# Fitting a minibinder to a Bacteroidota helix-turn-helix protein

The site on this target, a helix-turn-helix protein from Bacteroidota, mixes hydrophobic side chains with charged ones. A binder has to cover the greasy surface while leaving each charge either a partner or access to water.

Target sequence: MNTFGQKLKSGRDAKGFSQAELARRISSHHSIIGKYERDEVKPTIDVVKKLADVLETTVGYLLGETEDRELLKDPSMMKRLNDIAKFPEQDKVCILYALDAMINNVKLKAI

Starting design, an 85-residue minibinder: SAERERRLKFIGAIVGLGLDLFDWMIRNTKHKKLLAKYKKKFLAAAQKLSEEFLADPEPDAAMVFAKKVAAAAKKQSTKFEKEAQ

Here is the predicted structure of the unmutated complex.
């Protein structure tokens, strides 16, 4: 299973972005992209949303295969994601919209 | 009916996502009691929205519900942030 950092690097390579270019697109410093890709620092949910937008993927895809131990150890979140996969496709569209909107809109600064 | 049962499962998925996100935030903040207050407010709003969704005959009812629940989550997280400052 690929880590968050491995998926981030793979997505960045697929877009043809350097670490500096990805950092510019999310208004961040280039050194932090390297730390994310080496799994040395865990990005906030706001940063994951920006990365998903720039890489033309979803927060759910990036987080679903991340090795963030707190997120992966959350039994309720893991069960919820598994249950979502079993829904009819049109329901999954609405559910994933809600997930994306909640993460993007909630602004988890106090975490 | 089969359609009502499908809608109930759908409600559970969307509202459950919101509750799980609040629970994860509670475990990861120093303001646990404050955030729990706003989790309760989110749930109350989501329950009302769920009743409206179950009664909504329109083809886009599911997406409207998803948007409204997400907006309720944003409202409560914004209030939390202002009070936590």
């Amino acid at each position: 299973m690929n880590t968050f950092g491995q998926k981030l690097k793979s997505g960045r390579d697929a877009k043809g972005f350097s670490q500096a270019e990805l950092a510019r697109r999310i208004s961040s410093h280039h050194s932090i992209i390297g730390k994310y890709e080496r799994d040395e620092v865990k990005p906030t949910i706001d940063v994951v949303k920006k990365l998903a937008d720039v890489l033309e993927t979803t927060v759910g895809y990036l987080l679903g295969e991340t090795e963030d131990r707190e997120l992966l150890k959350d039994p309720s979140m893991m069960k919820r994601l598994n249950d979502i996969a079993k829904f009819p496709e049109q329901d999954k569209v609405c559910i994933l919209y809600a997930l994306d909107a909640m993460i993007n809109n909630v602004k988890l600064k106090a975490i | 009916s089969a359609e009502r049962e499908r809608r109930l499962k759908f409600i559970g998925a969307i509202v459950g996502l919101g509750l799980d996100l609040f629970d994860w935030m509670i475990r990861n903040t120093k303001h646990k009691k404050l955030l729990a207050k706003y989790k309760k407010k989110f749930l109350a709003a989501a329950q009302k929205l769920s009743e409206e969704f179950l009664a909504d005959p329109e083809p886009d009812a599911a997406m409207v519900f998803a948007k409204k629940v997400a907006a309720a989550a944003k409202k409560q997280s914004t209030k939390f942030e202002k009070e936590a400052q």

All structures and binding effects here are computed and would need experimental confirmation. Each trial makes one substitution in the template, meaning the best design so far, and only an improvement is carried forward.

## Along helix 3

In complex with the target, the A73→F variant is predicted to bind more favorably than the starting template. Alanine only grazes target M102, whereas phenylalanine lies against both M102 and N105, probably filling unused space. On helix 1, binder L17 gains target M102, L21 gains target I103, and W24 trades target I111 for L108. F73 joins the template.

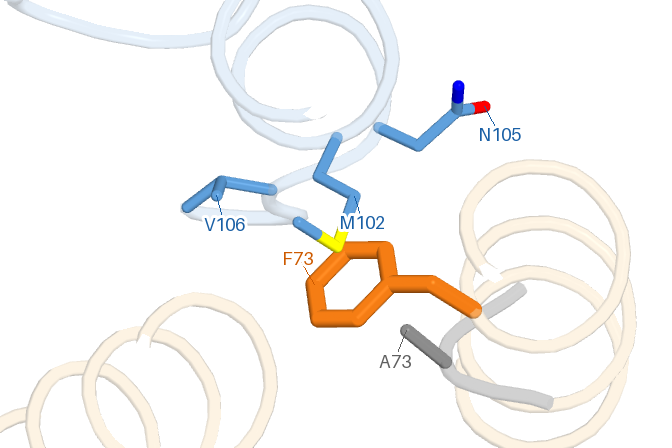
A73→F beside target M102, N105 and V106, with the old side chain gray, the new one orange and target residues blue. Throughout, dashed lines are the polar contacts of just the one model drawn; the discussion ignores those that don't recur across predictions.

For the binder carrying A84→I, predicted association is on par with the template. Near the end of helix 3, alanine brushes target A110, and isoleucine finds no lasting partner. The added hydrophobic surface seems to have nothing to cover.

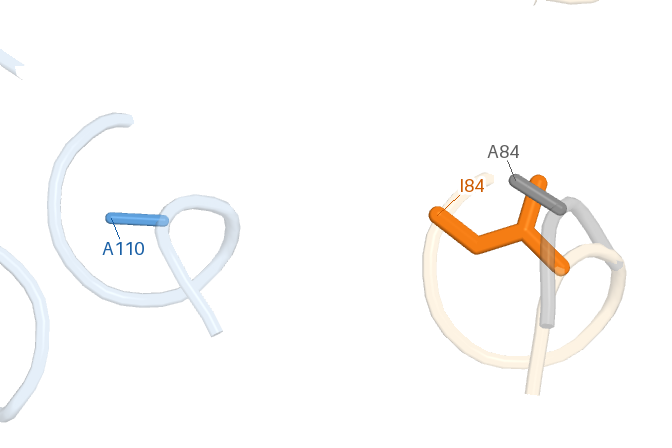
A84→I near target A110.

When it comes to A62→I, modelled binding gets worse. Isoleucine presses against target C94, which alanine hardly reaches, but binder A13 loses target I95. A side chain that branches close to the backbone may disturb the neighboring fit here.

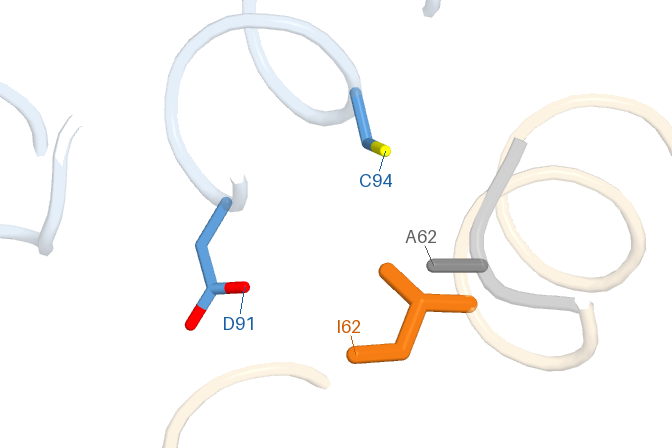
A62→I with target D91 and C94.

## Helix 1 and the loop beyond it

The F10→E variant is predicted to be as good a binder as the template. Phenylalanine rests on target D91, C94 and I95, while glutamate gives up that packing and puts a negative charge near D91. New contacts may compensate, as binder R6, A62 and M63 settle against target D91, C94 and V93, respectively.

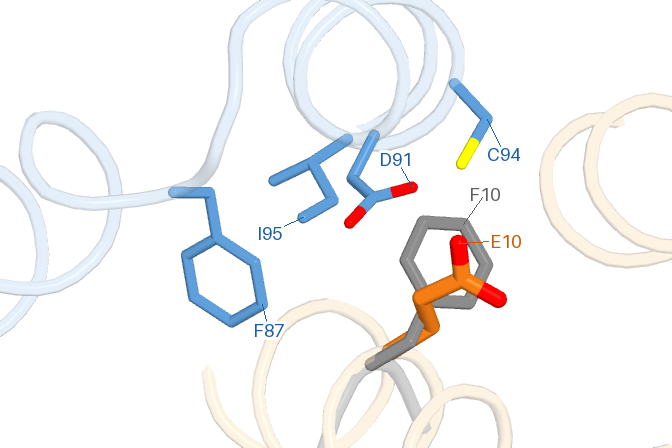
F10→E among target F87, D91, C94 and I95.

If K30→E is applied, binding is expected to stay flat. Neither side chain at this loop position makes a lasting contact with the target, which probably explains why reversing the charge matters so little.

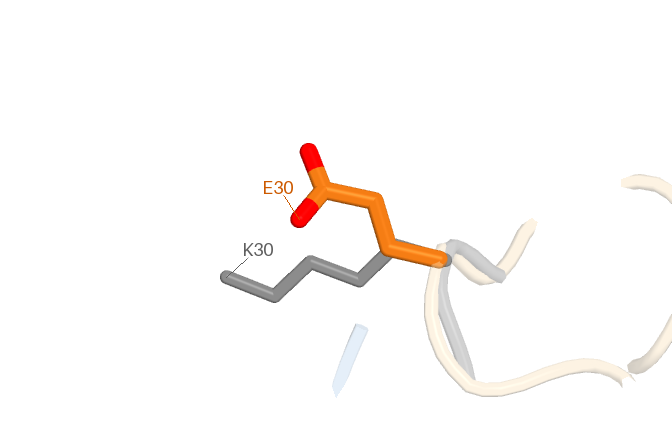
K30→E, with no target residue close enough to draw.

## Facing the target's C-terminal stretch

Modelling suggests that with F80→L the binder retains its affinity. On helix 3, phenylalanine meets target A110, while leucine meets target I111, as binder H31 and L35 now do too. One hydrophobic arrangement apparently stands in for another.

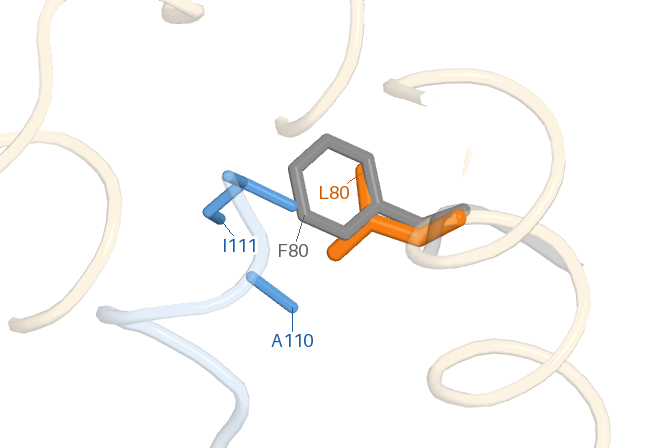
F80→L beside target A110 and I111.

In complex with the target, the F73→L variant is predicted to bind less favorably than the template. Leucine keeps target M102 but no longer reaches N105. Binder V69 picks up M102, yet L21 loses target I103 and S77 loses its hydrogen bond to the target's N105 backbone. Since phenylalanine outranks both alanine and leucine, the reach of its ring seems to matter.

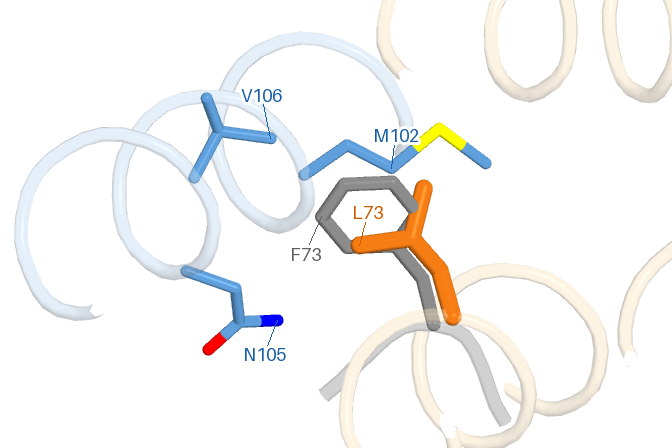
F73→L with target M102, N105 and V106.

## The middle of helix 1

For the binder carrying F10→I, computed association is favored over the template. Isoleucine keeps only D91 of the ring's three target partners, but binder R6, I14 and M63 gain packing against target D91, C94 and V93, respectively. A smaller side chain may let the neighbors seat better, and isoleucine does so without glutamate's like charge. I10 is carried forward.

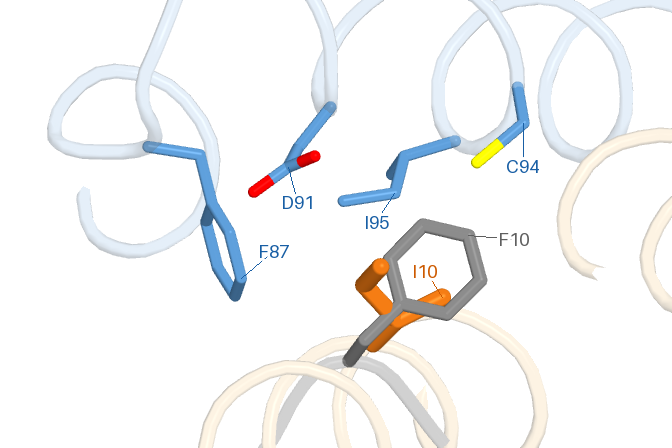
F10→I among target F87, D91, C94 and I95.

With L17→S, predicted binding gets better. Leucine contacts target R80, I84 and L99; serine keeps only R80, while binder I10 gains target I95. A small polar group may suit the arginine's surroundings or ease crowding, though the contacts alone do not explain the gain. S17 joins F73 and I10 in the template.

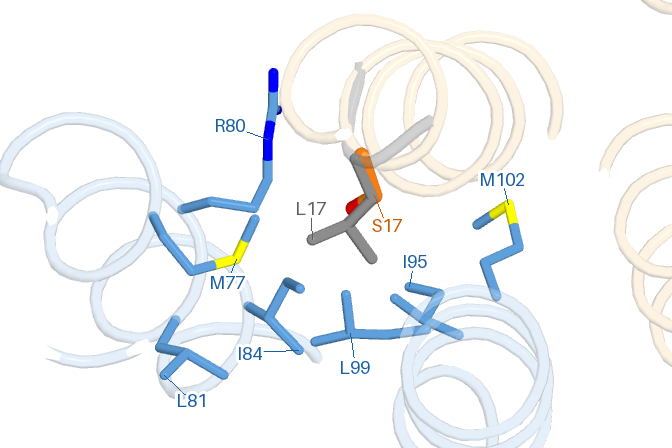
L17→S with nearby target residues, including R80, I84, I95 and L99.

The G12→K variant is modelled to be as good a binder as the template. Glycine and lysine both only skim target R80, so the added positive charge probably stays clear of the arginine.

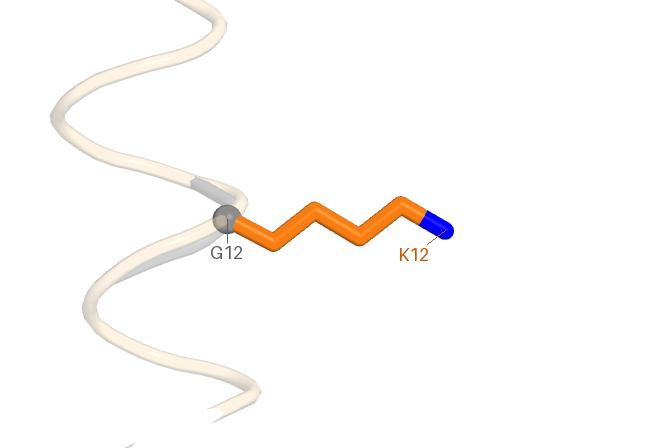
G12→K, with no target residue near enough to be shown.

## The two ends of the interface

If E81→R is applied, computed binding stays level. On helix 3, glutamate lies against target K107 and A110 and forms a salt bridge with the lysine. Arginine instead hydrogen-bonds to the target's N105 backbone, a bond that binder S77 loses, while binder F73 gains target V106. These exchanges appear to cancel.

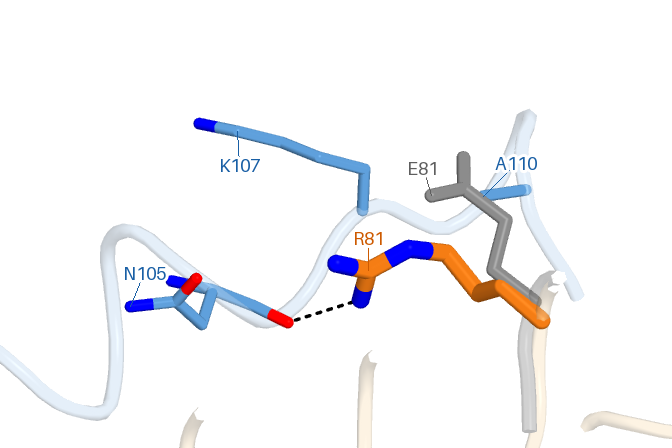
E81→R near target N105, K107 and A110.

Modelling suggests that the binder keeps its affinity upon W24→F. Late in helix 1, both rings contact target E70, L71, D74, V106 and L108, and binder F80 now adds target K107. A single aromatic ring seems sufficient for this patch.

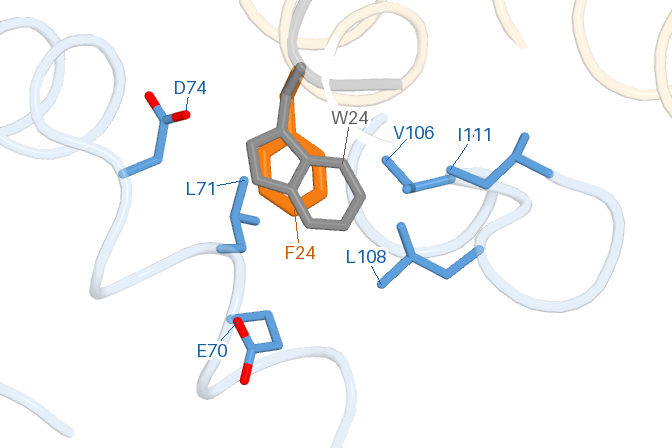
W24→F among target E70, L71, D74, V106, L108 and I111.

In the modelled complex, the A62→M variant is predicted to bind as favorably as the template. Methionine reaches target D91 and C94, and binder F73 gains target V106, but binder R6 and M63 lose their packing against D91 and V93. Flexible methionine may be easier to accommodate than isoleucine, yet it offers no net advantage over alanine.

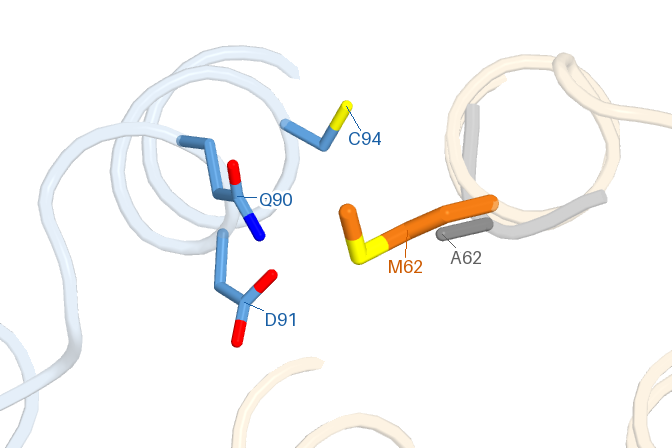
A62→M beside target Q90, D91 and C94.

For the binder carrying R6→V, predicted association is disfavored relative to the template. Early in helix 1, arginine lies against target D91 and forms a salt bridge with it. Valine scarcely reaches the aspartate, and the loss of this polar pairing is the likely cost.

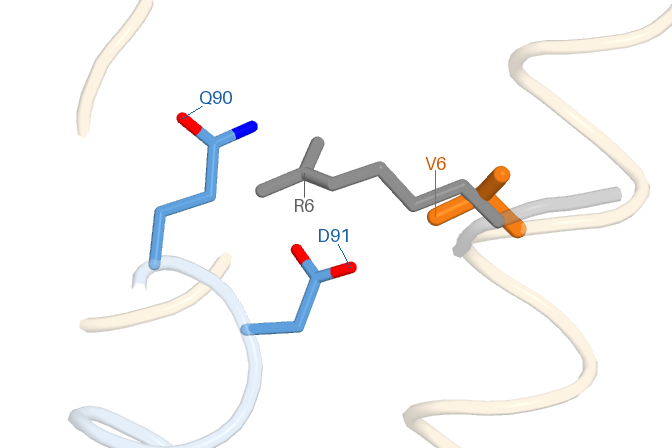
R6→V near target Q90 and D91.

When it comes to W24→Y, modelled binding stays where it is. Tyrosine keeps target L71, D74, V106 and L108, drops E70, and adds a hydrogen bond to the L71 backbone. That bond may merely replace one made with water.

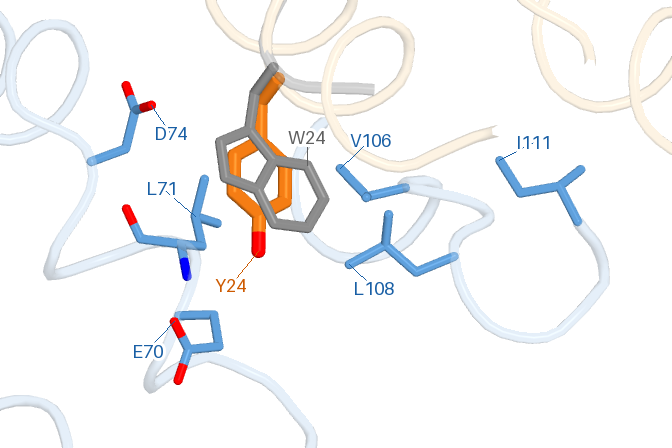
W24→Y among target E70, L71, D74, V106, L108 and I111.

The T29→L variant is expected to bind as well as the template. The loop threonine rests on target I111, whereas leucine only brushes target K109 and A110, and binder F73 gains target V106. Leucine apparently buries too little surface to help.

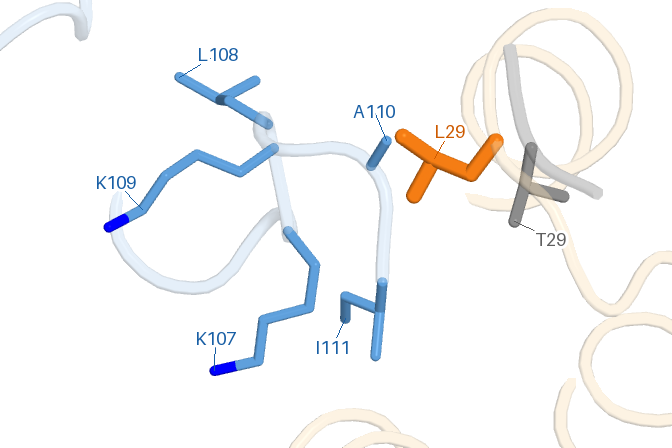
T29→L alongside target residues K107 to I111.

If W24→R is applied, predicted binding goes down. Arginine forms a salt bridge with target D74 but keeps only L71 of the ring's packing partners. Binder E81 also loses target K107, salt bridge included. Binder A62 and F73 gain target C94 and V106, and S77 exchanges its bond to the target's N105 backbone for another with that residue. None of this seems to replace the broad coverage that all three aromatic side chains provide.

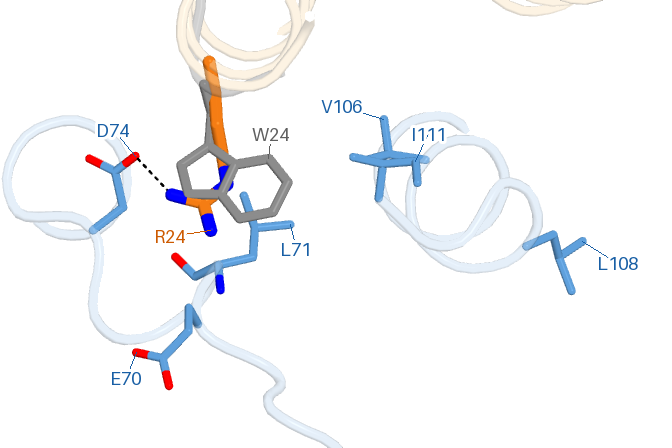
W24→R among target E70, L71, D74, V106, L108 and I111.

Modelling suggests that affinity is retained upon R6→H. Histidine still lies against target D91, with a hydrogen bond replacing the salt bridge. Binder F73 gains target V106, while I10 loses target I95. Set beside the valine result, this suggests that D91 needs a polar partner, though not necessarily a charged one.

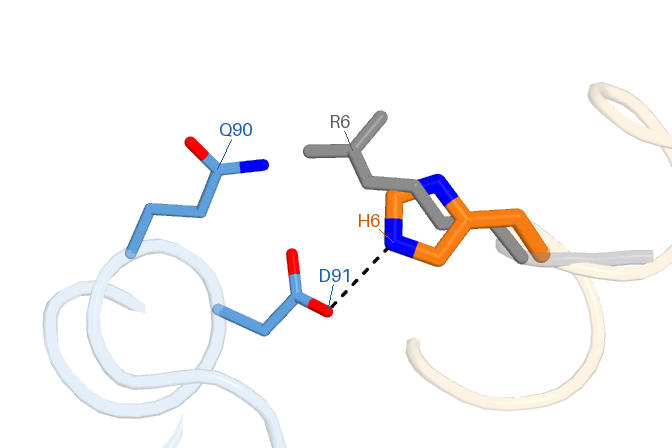
R6→H near target Q90 and D91.

## The interface as a whole

The best design carries A73→F, F10→I and L17→S. It is predicted to bind far better than the start, and its interface is modelled with confidence.

Its sequence: SAERERRLKIIGAIVGSGLDLFDWMIRNTKHKKLLAKYKKKFLAAAQKLSEEFLADPEPDAAMVFAKKVAAAFKKQSTKFEKEAQ

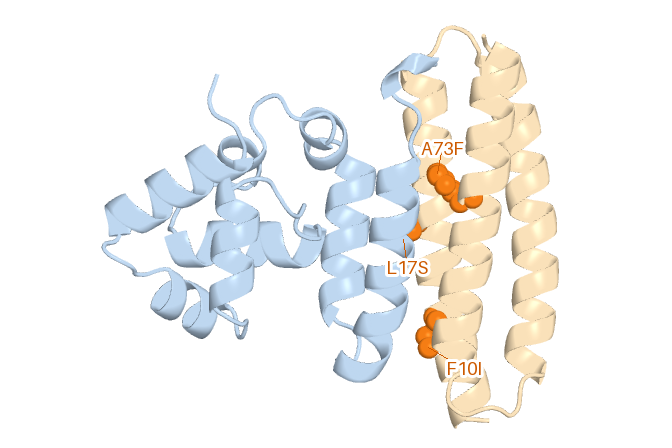
The final complex, with the target pale blue, the binder pale orange and side chains that differ from the start as orange spheres.

The predictions favor a binder that lays helices 1 and 3 across the site, with phenylalanine at 73 against target M102 and N105 and an aromatic ring at 24 over target L71, V106 and L108. They prefer less bulk at binder positions 10 and 17, where isoleucine and serine do best among the residues tried. Position 6 calls for a polar partner for target D91, either arginine or histidine. Binder L21 and M63 add hydrophobic packing, and binder D20 and R27 pair with target R80 and D74, although no trial tests these positions.

The predictions argue against shrinking F73, replacing the ring at 24 with arginine, putting valine at 6 or placing isoleucine at 62. The substitutions tried at 12, 29, 30, 80, 81 and 84 make little difference. Above all, the predictions favor side chains that let their neighbors fit, even when they touch less of the target themselves.